Student: The target is a STAS/SEC14 domain-containing protein from Massilia: MSKFRPHGNYKLRLDGRILVSDLQGPWNLELVDAWMRAAYPMVKELAATGPHVHLTVVTGSLLCTPESLDRLTEVIVYTTAHMKCVGNPVVAAAEVEGRALFEPMYARIYDGSPPRGLFYDIETAKTWALELLAKEGF

The starting nanobody, numbered sequentially along its chain, is: EVQLVESGGGLVQTGDSLRLSCAASGSISSNNLMAWFRQAPGKQRELVARVFALDLTDYADFAKVRFTISRDTAKQTVYLQMSSLRPEDTAVYYCAVWRFGQYYWGQGTQVTVSS

Predicted starting complex, target first:
Amino acid sequence: MSKFRPHGNYKLRLDGRILVSDLQGPWNLELVDAWMRAAYPMVKELAATGPHVHLTVVTGSLLCTPESLDRLTEVIVYTTAHMKCVGNPVVAAAEVEGRALFEPMYARIYDGSPPRGLFYDIETAKTWALELLAKEGF
Amino acid sequence: EVQLVESGGGLVQTGDSLRLSCAASGSISSNNLMAWFRQAPGKQRELVARVFALDLTDYADFAKVRFTISRDTAKQTVYLQMSSLRPEDTAVYYCAVWRFGQYYWGQGTQVTVSS
Repeated sequence: MSKFRPHGNYKLRLDGRILVSDLQGPWNLELVDAWMRAAYPMVKELAATGPHVHLTVVTGSLLCTPESLDRLTEVIVYTTAHMKCVGNPVVAAAEVEGRALFEPMYARIYDGSPPRGLFYDIETAKTWALELLAKEGF
Repeated sequence: EVQLVESGGGLVQTGDSLRLSCAASGSISSNNLMAWFRQAPGKQRELVARVFALDLTDYADFAKVRFTISRDTAKQTVYLQMSSLRPEDTAVYYCAVWRFGQYYWGQGTQVTVSS
């Protein structure tokens, strides 16, 4: 059982049906768990009225512990299956530490998931997210 | 290294209940995604149920009504309570844990349901 404090920072905000997570890395499992607990009620409320997209904006670093990636897979699997998540875009500028390492790991986090993408800027990712929602009638 | 040991299988009659257990040890967090799969003769291995973080769960359609997955995190043990068993539930049941981008599997326990 982990005894570590969360490392990294997160903020949650809603932009319509897009749940935006502003994540400052590097991060550990304890941060993902804290984020998950804070995000769950927001996602549950969205799911009651329709689909959502979870958009993550990363600053600083994409480096994280391996158990953090396993937990992110769990979240993607569960929210896709049961909470009407229709996309999981990630935004990280080119200079964000660990981006090259993260790209292949991101492709392996979840097989058969809803549309996912790794973007350089939030406006491109947000446009894409709105297209996914429009396909669902939102 | 992760080790998974299933128990509780056996021969039962149609309509009976049975509880499978899976004890996990090794390099595993009590919060890992754990699952039960089953494989009937001549069939592909199929998901039965999963337990996620926050003890959230999901089930294959055939299992939703009759089966319940639960977890005792203090014992690192996951359970599958099966009720109203039918001959088509006959299979080897496998415990699995998700770590480092893949499932690690137990050896399986045989469940046989006679008519």

Tutor: The structures and binding effects are all computed rather than measured, so they may be mistaken.

Student: What happens with N31S in the binder's CDR1 and F52L in CDR2?

Tutor: The pair is predicted to be highly damaging. N31 makes a backbone hydrogen bond to target R71, while F52 lies against target E74, V77 and Y78. The mutant has no reliable placement. Leucine may cover that surface less well than a ring, but the edits can't be separated.

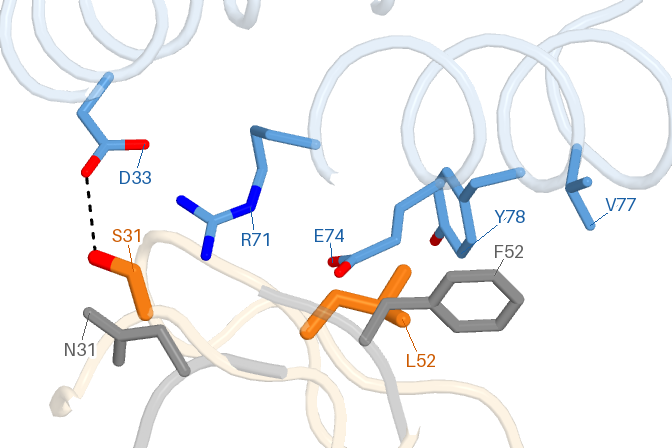
F52L and N31S near target R71, E74, V77 and Y78, with old side chains gray, new ones orange and target residues blue. Dashes in these pictures mark polar contacts in a single prediction; the text counts only contacts that most of the models share.

Student: And L54S, in CDR2?

Tutor: It is predicted to impair binding severely. L54 rests on target M36 and R37, and with serine the binder finds no convincing position. A small polar group probably can't replace nonpolar contact with methionine and the arginine stem.

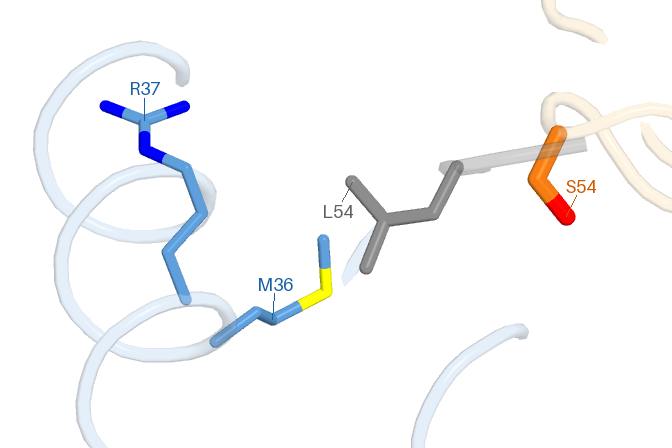
L54S beside target M36 and R37.

Student: What about L33G in CDR1 with F100N in CDR3?

Tutor: Together they are predicted to be beneficial, and this mutant becomes the current lead. L33 has both close contact and a backbone hydrogen bond with target E74, which glycine only grazes. N100 keeps the backbone bond to target D70 but gives up the phenylalanine's contact with P66.

The binder also shifts. Its framework L47 gains target Y78 and H82, and its R50 gains E74, while F52 leaves V77 and A53 leaves M36 and R71. Removing bulk may allow a better overall fit, though this mutant can't apportion the credit.

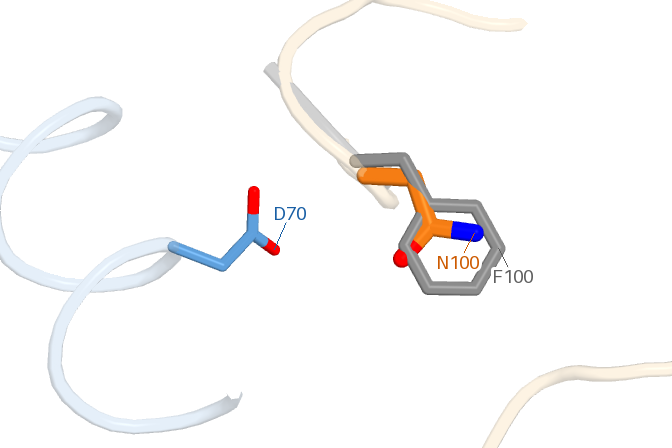
F100N near target D70, with the old binder overlaid on the new pose.

Student: How does L54V fare with the CDR3 edit R99Y?

Tutor: This combination is predicted to improve binding, so both edits enter the current lead. In the shifted pose L54 has no stable contact, whereas V54 sits against target D33 and M36. Position 99 only skims target D70 with either residue. The gain comes despite binder D55 losing its salt bridge to R37, and binder D58 losing Y40 and a salt bridge to K44. The compact valine plausibly fits this helix better, although it isn't isolated here.

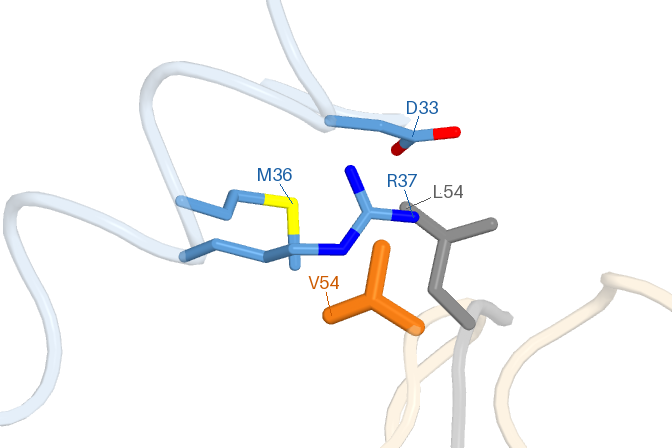
L54V among target D33, M36 and R37.

Student: What does R50N do, at the start of CDR2?

Tutor: The edit is predicted to be advantageous and is carried forward. R50 contacts target Y78 and forms a salt bridge with E74. Asparagine keeps only Y78, and binder F52 now settles against E74. Perhaps the shorter side chain makes room for the ring. Salt bridges also cost desolvation, so they needn't be a net gain.

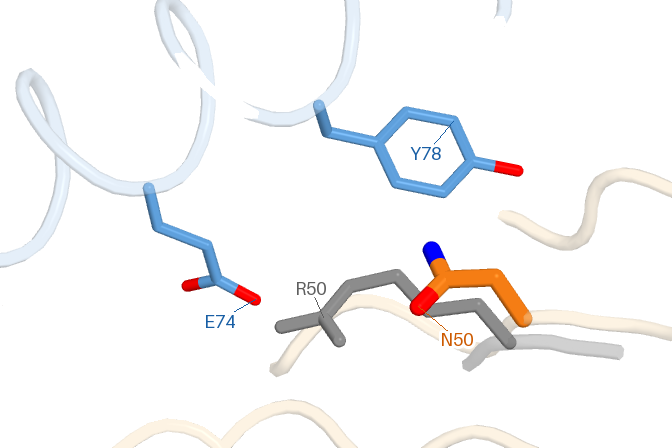
R50N next to target E74 and Y78.

Student: Suppose both arginines return, with N50R and Y99R?

Tutor: That is predicted to be deleterious. R50 adds the E74 salt bridge back to its Y78 contact, and position 99 stays at the fringe of D70. Given the result for R50N alone, position 50 is the likelier cause.

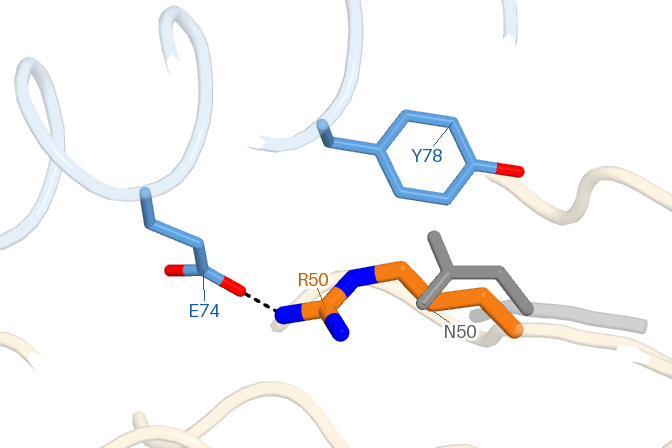
N50R next to target E74 and Y78.

Student: What about L56F in CDR2 plus Y103V in CDR3?

Tutor: They are predicted to impair binding greatly. L56 touches target M36 and Y40, but phenylalanine keeps only Y40, and binder T57 loses its backbone hydrogen bond to that tyrosine. Valine also gives up Y103's faint contact with target Y78. A rigid ring at 56 may displace the neighboring backbone, though either edit could be responsible.

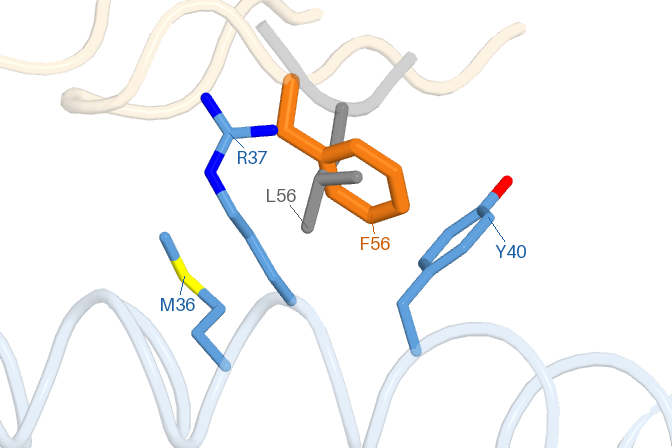
L56F near target M36, R37 and Y40.

Student: And Y99R with N100L?

Tutor: The pair is predicted to be neutral, and the current lead stays. Position 99 remains marginal, and leucine preserves the backbone bond to target D70. Binder W98 loses its hydrogen bond to the D70 backbone, without apparent net cost. Neither edited side chain seems to contribute much.

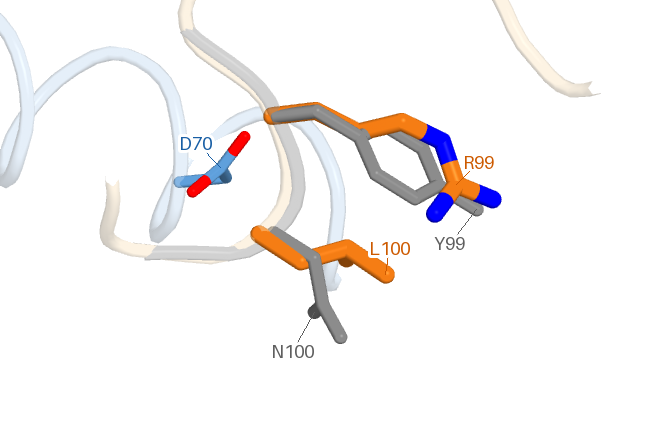
N100L and Y99R near target D70.

Student: Does N100R alone change anything?

Tutor: It is predicted to be tolerated, with no real gain. Arginine makes the same backbone bond as asparagine and no salt bridge with target D70. Putting a positive charge near an acid doesn't guarantee that they pair.

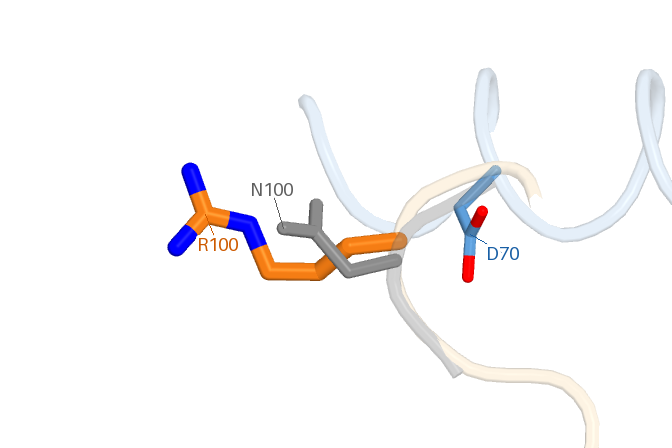
N100R near target D70.

Student: What comes of G33L with F52Y?

Tutor: A strongly deleterious effect is predicted. In the current lead G33 just brushes target E74, and F52 nestles among M36, E74 and Y78. The mutant can't be placed with confidence. Leucine adds bulk and tyrosine adds a hydroxyl that needs a partner if buried, so either might disturb the fit.

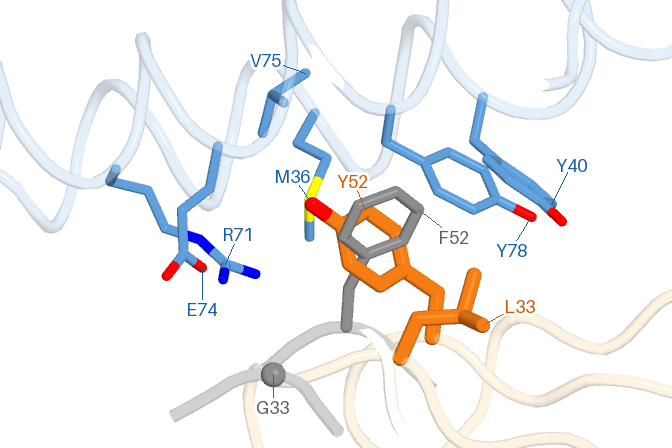
F52Y and G33L near target M36, Y40, R71, E74, V75 and Y78.

Student: How about L56R together with W98S in CDR3?

Tutor: These are predicted to be very damaging. L56 covers target M36 and Y40. W98 hydrogen-bonds to D70, including its backbone, and lies along T73, E74 and V77. No dependable complex emerges for the mutant. Serine removes a broad ring and arginine brings charge to a nonpolar contact, but their shares are unknown.

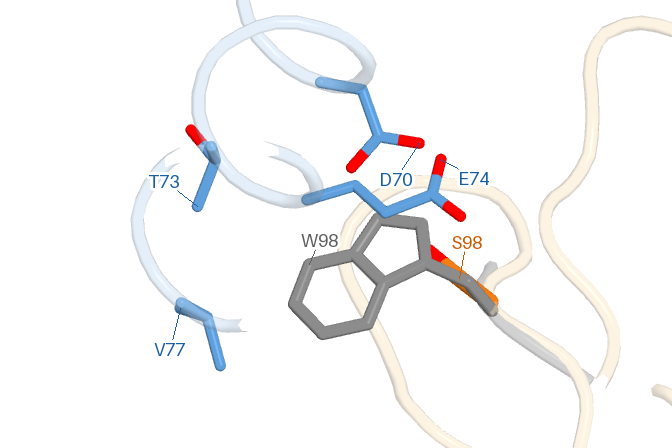
W98S near target D70, T73, E74 and V77, with the mutant overlaid on the current lead's pose.

Student: And T57P in CDR2 with N100Y?

Tutor: The prediction is that they impair binding sharply. T57 and N100 make backbone hydrogen bonds to target Y40 and D70 respectively, and the mutant's placement is uncertain. Proline lacks an amide hydrogen and constrains the backbone, making it a natural suspect, though tyrosine isn't cleared.

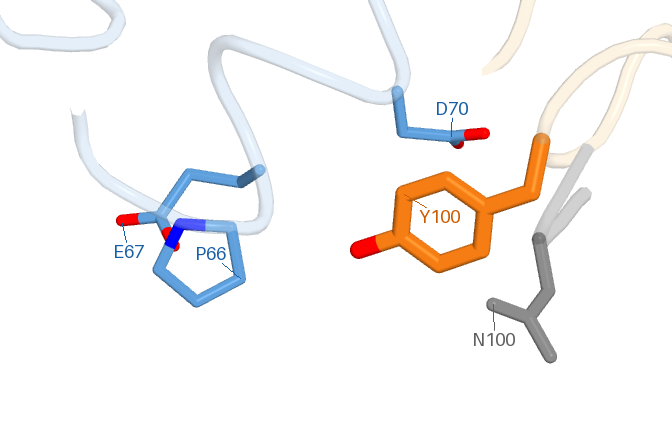
N100Y near target P66, E67 and D70, with the mutant overlaid on the current lead's pose.

Student: What does G33L do by itself?

Tutor: Alone, it is predicted to be severely deleterious. Glycine hardly meets target E74, yet replacing it leaves no credible pose. Leucine is accommodated in the starting design, so the shifted arrangement presumably lacks room for it. This edit could also account for the outcome with F52Y, leaving tyrosine's own effect open.

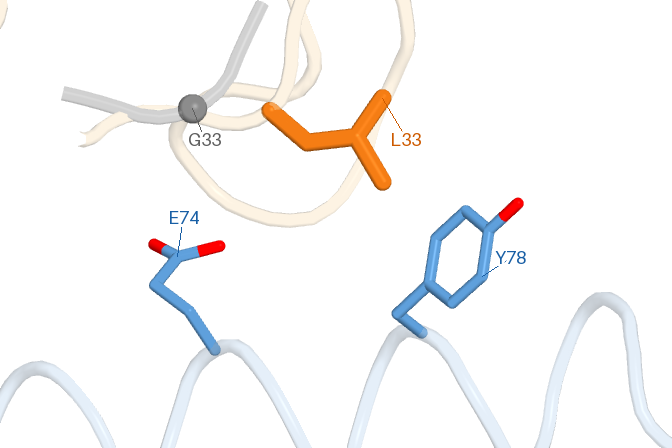
G33L near target E74 and Y78.

Student: What about V54W and D58E, both in CDR2?

Tutor: Heavy damage to binding is predicted. V54 tucks against target D33, M36 and R37, while D58 touches and hydrogen-bonds to Y78. The mutant has no well-defined position. Tryptophan may be too large, or glutamate too long to keep the hydrogen bond.

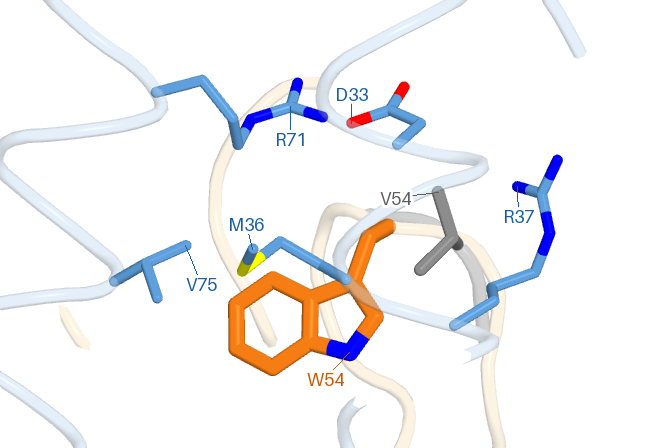
V54W among target D33, M36, R37, R71 and V75.

Student: And Y103L?

Tutor: It is predicted to impair binding. Leucine loses the tyrosine's light touch on target Y78. Elsewhere, binder F52 loses E74, L56 loses M36, and W98 loses its bond to the D70 backbone. So faint a direct contact hardly explains this. Y103 may help position the binder's loops, which would also fit the mutant containing Y103V.

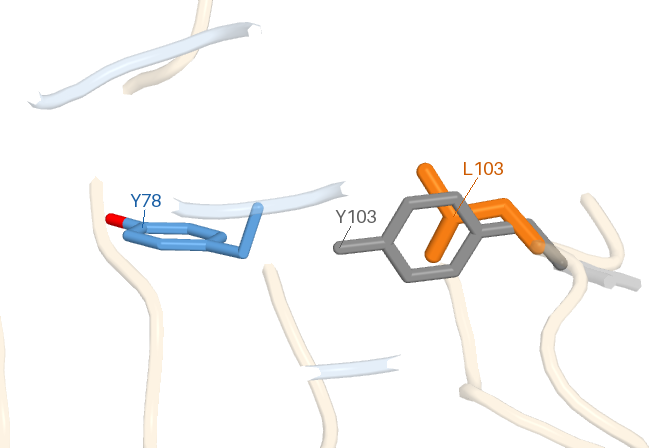
Y103L near target Y78.

Student: How do N100K and G101H fare in CDR3?

Tutor: They are predicted to be neutral, so neither is kept. Both positions retain their backbone bonds to target D70. Histidine adds contact with L69, D70 and T73, plus a hydrogen bond to T73. The contacts don't explain why these additions bring no benefit.

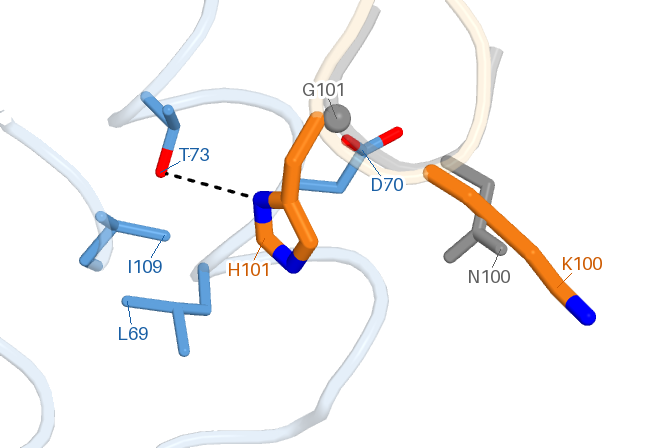
G101H and N100K near target L69, D70, T73 and I109.

Student: What happens with V54L?

Tutor: This edit is predicted to be highly damaging. Valine fits against target D33, M36 and R37, whereas leucine yields no trustworthy pose. Leucine makes contacts there in the starting design, so the preference seems to depend on the rest of the binder. In this arrangement, one extra carbon and different branching appear to be too much.

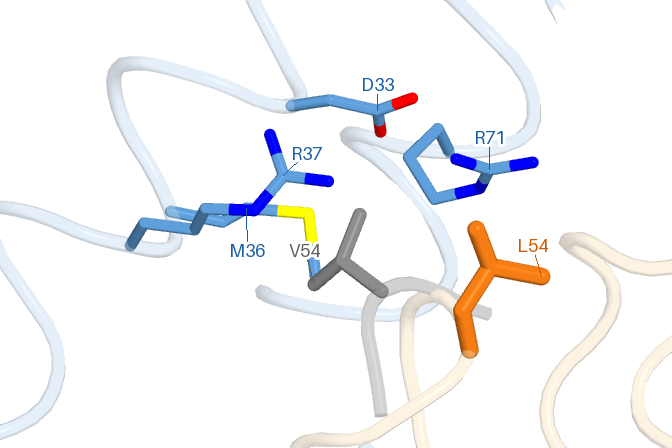
V54L near target D33, M36, R37 and R71, with the mutant overlaid on the current lead's pose.

Student: Which design is best overall?

Tutor: The current lead, carrying L33G, R50N, L54V, R99Y and F100N. It has a confidently modelled interface and is predicted to bind far better than the start: EVQLVESGGGLVQTGDSLRLSCAASGSISSNNGMAWFRQAPGKQRELVANVFAVDLTDYADFAKVRFTISRDTAKQTVYLQMSSLRPEDTAVYYCAVWYNGQYYWGQGTQVTVSS

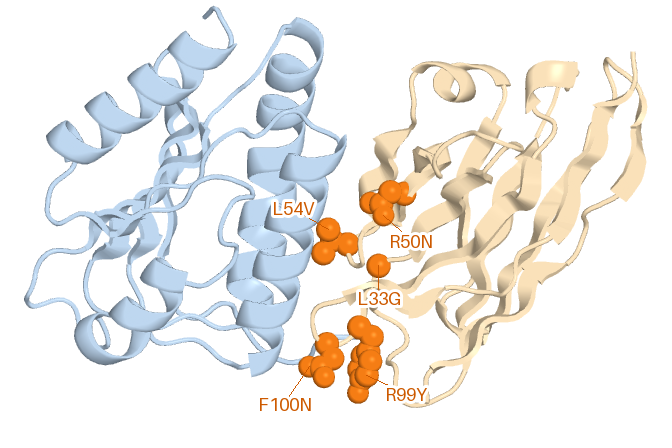
The final complex, with the target pale blue, the binder pale orange and side chains that differ from the start as orange spheres.

Student: So what does this target want from a binder?

Tutor: The predictions favor a close fit against its helices, with CDR2 carrying much of the interface. That means compact, nonpolar V54 against target D33, M36 and R37, and asparagine rather than arginine at 50 against Y78. Glycine is favored at 33, and Y103 is worth keeping despite its minimal contact.

The modelled interface also rests on aromatic F52 among target M36, E74 and Y78, aliphatic L56 on M36 and Y40, and the broad W98 ring along D70 to V77. Binder L47 and D58 flank target Y78, and T57 bonds through its backbone to Y40. None of these is changed alone, so their individual requirements are less certain. Positions 100 and 101 hold target D70 through their backbones and accept some variety in side chain.

The predictions argue against added bulk at 33 or 54, serine at 54, aliphatic replacements at 103 and, more tentatively, proline at 57. They favor fit over extra salt bridges or contacts for their own sake.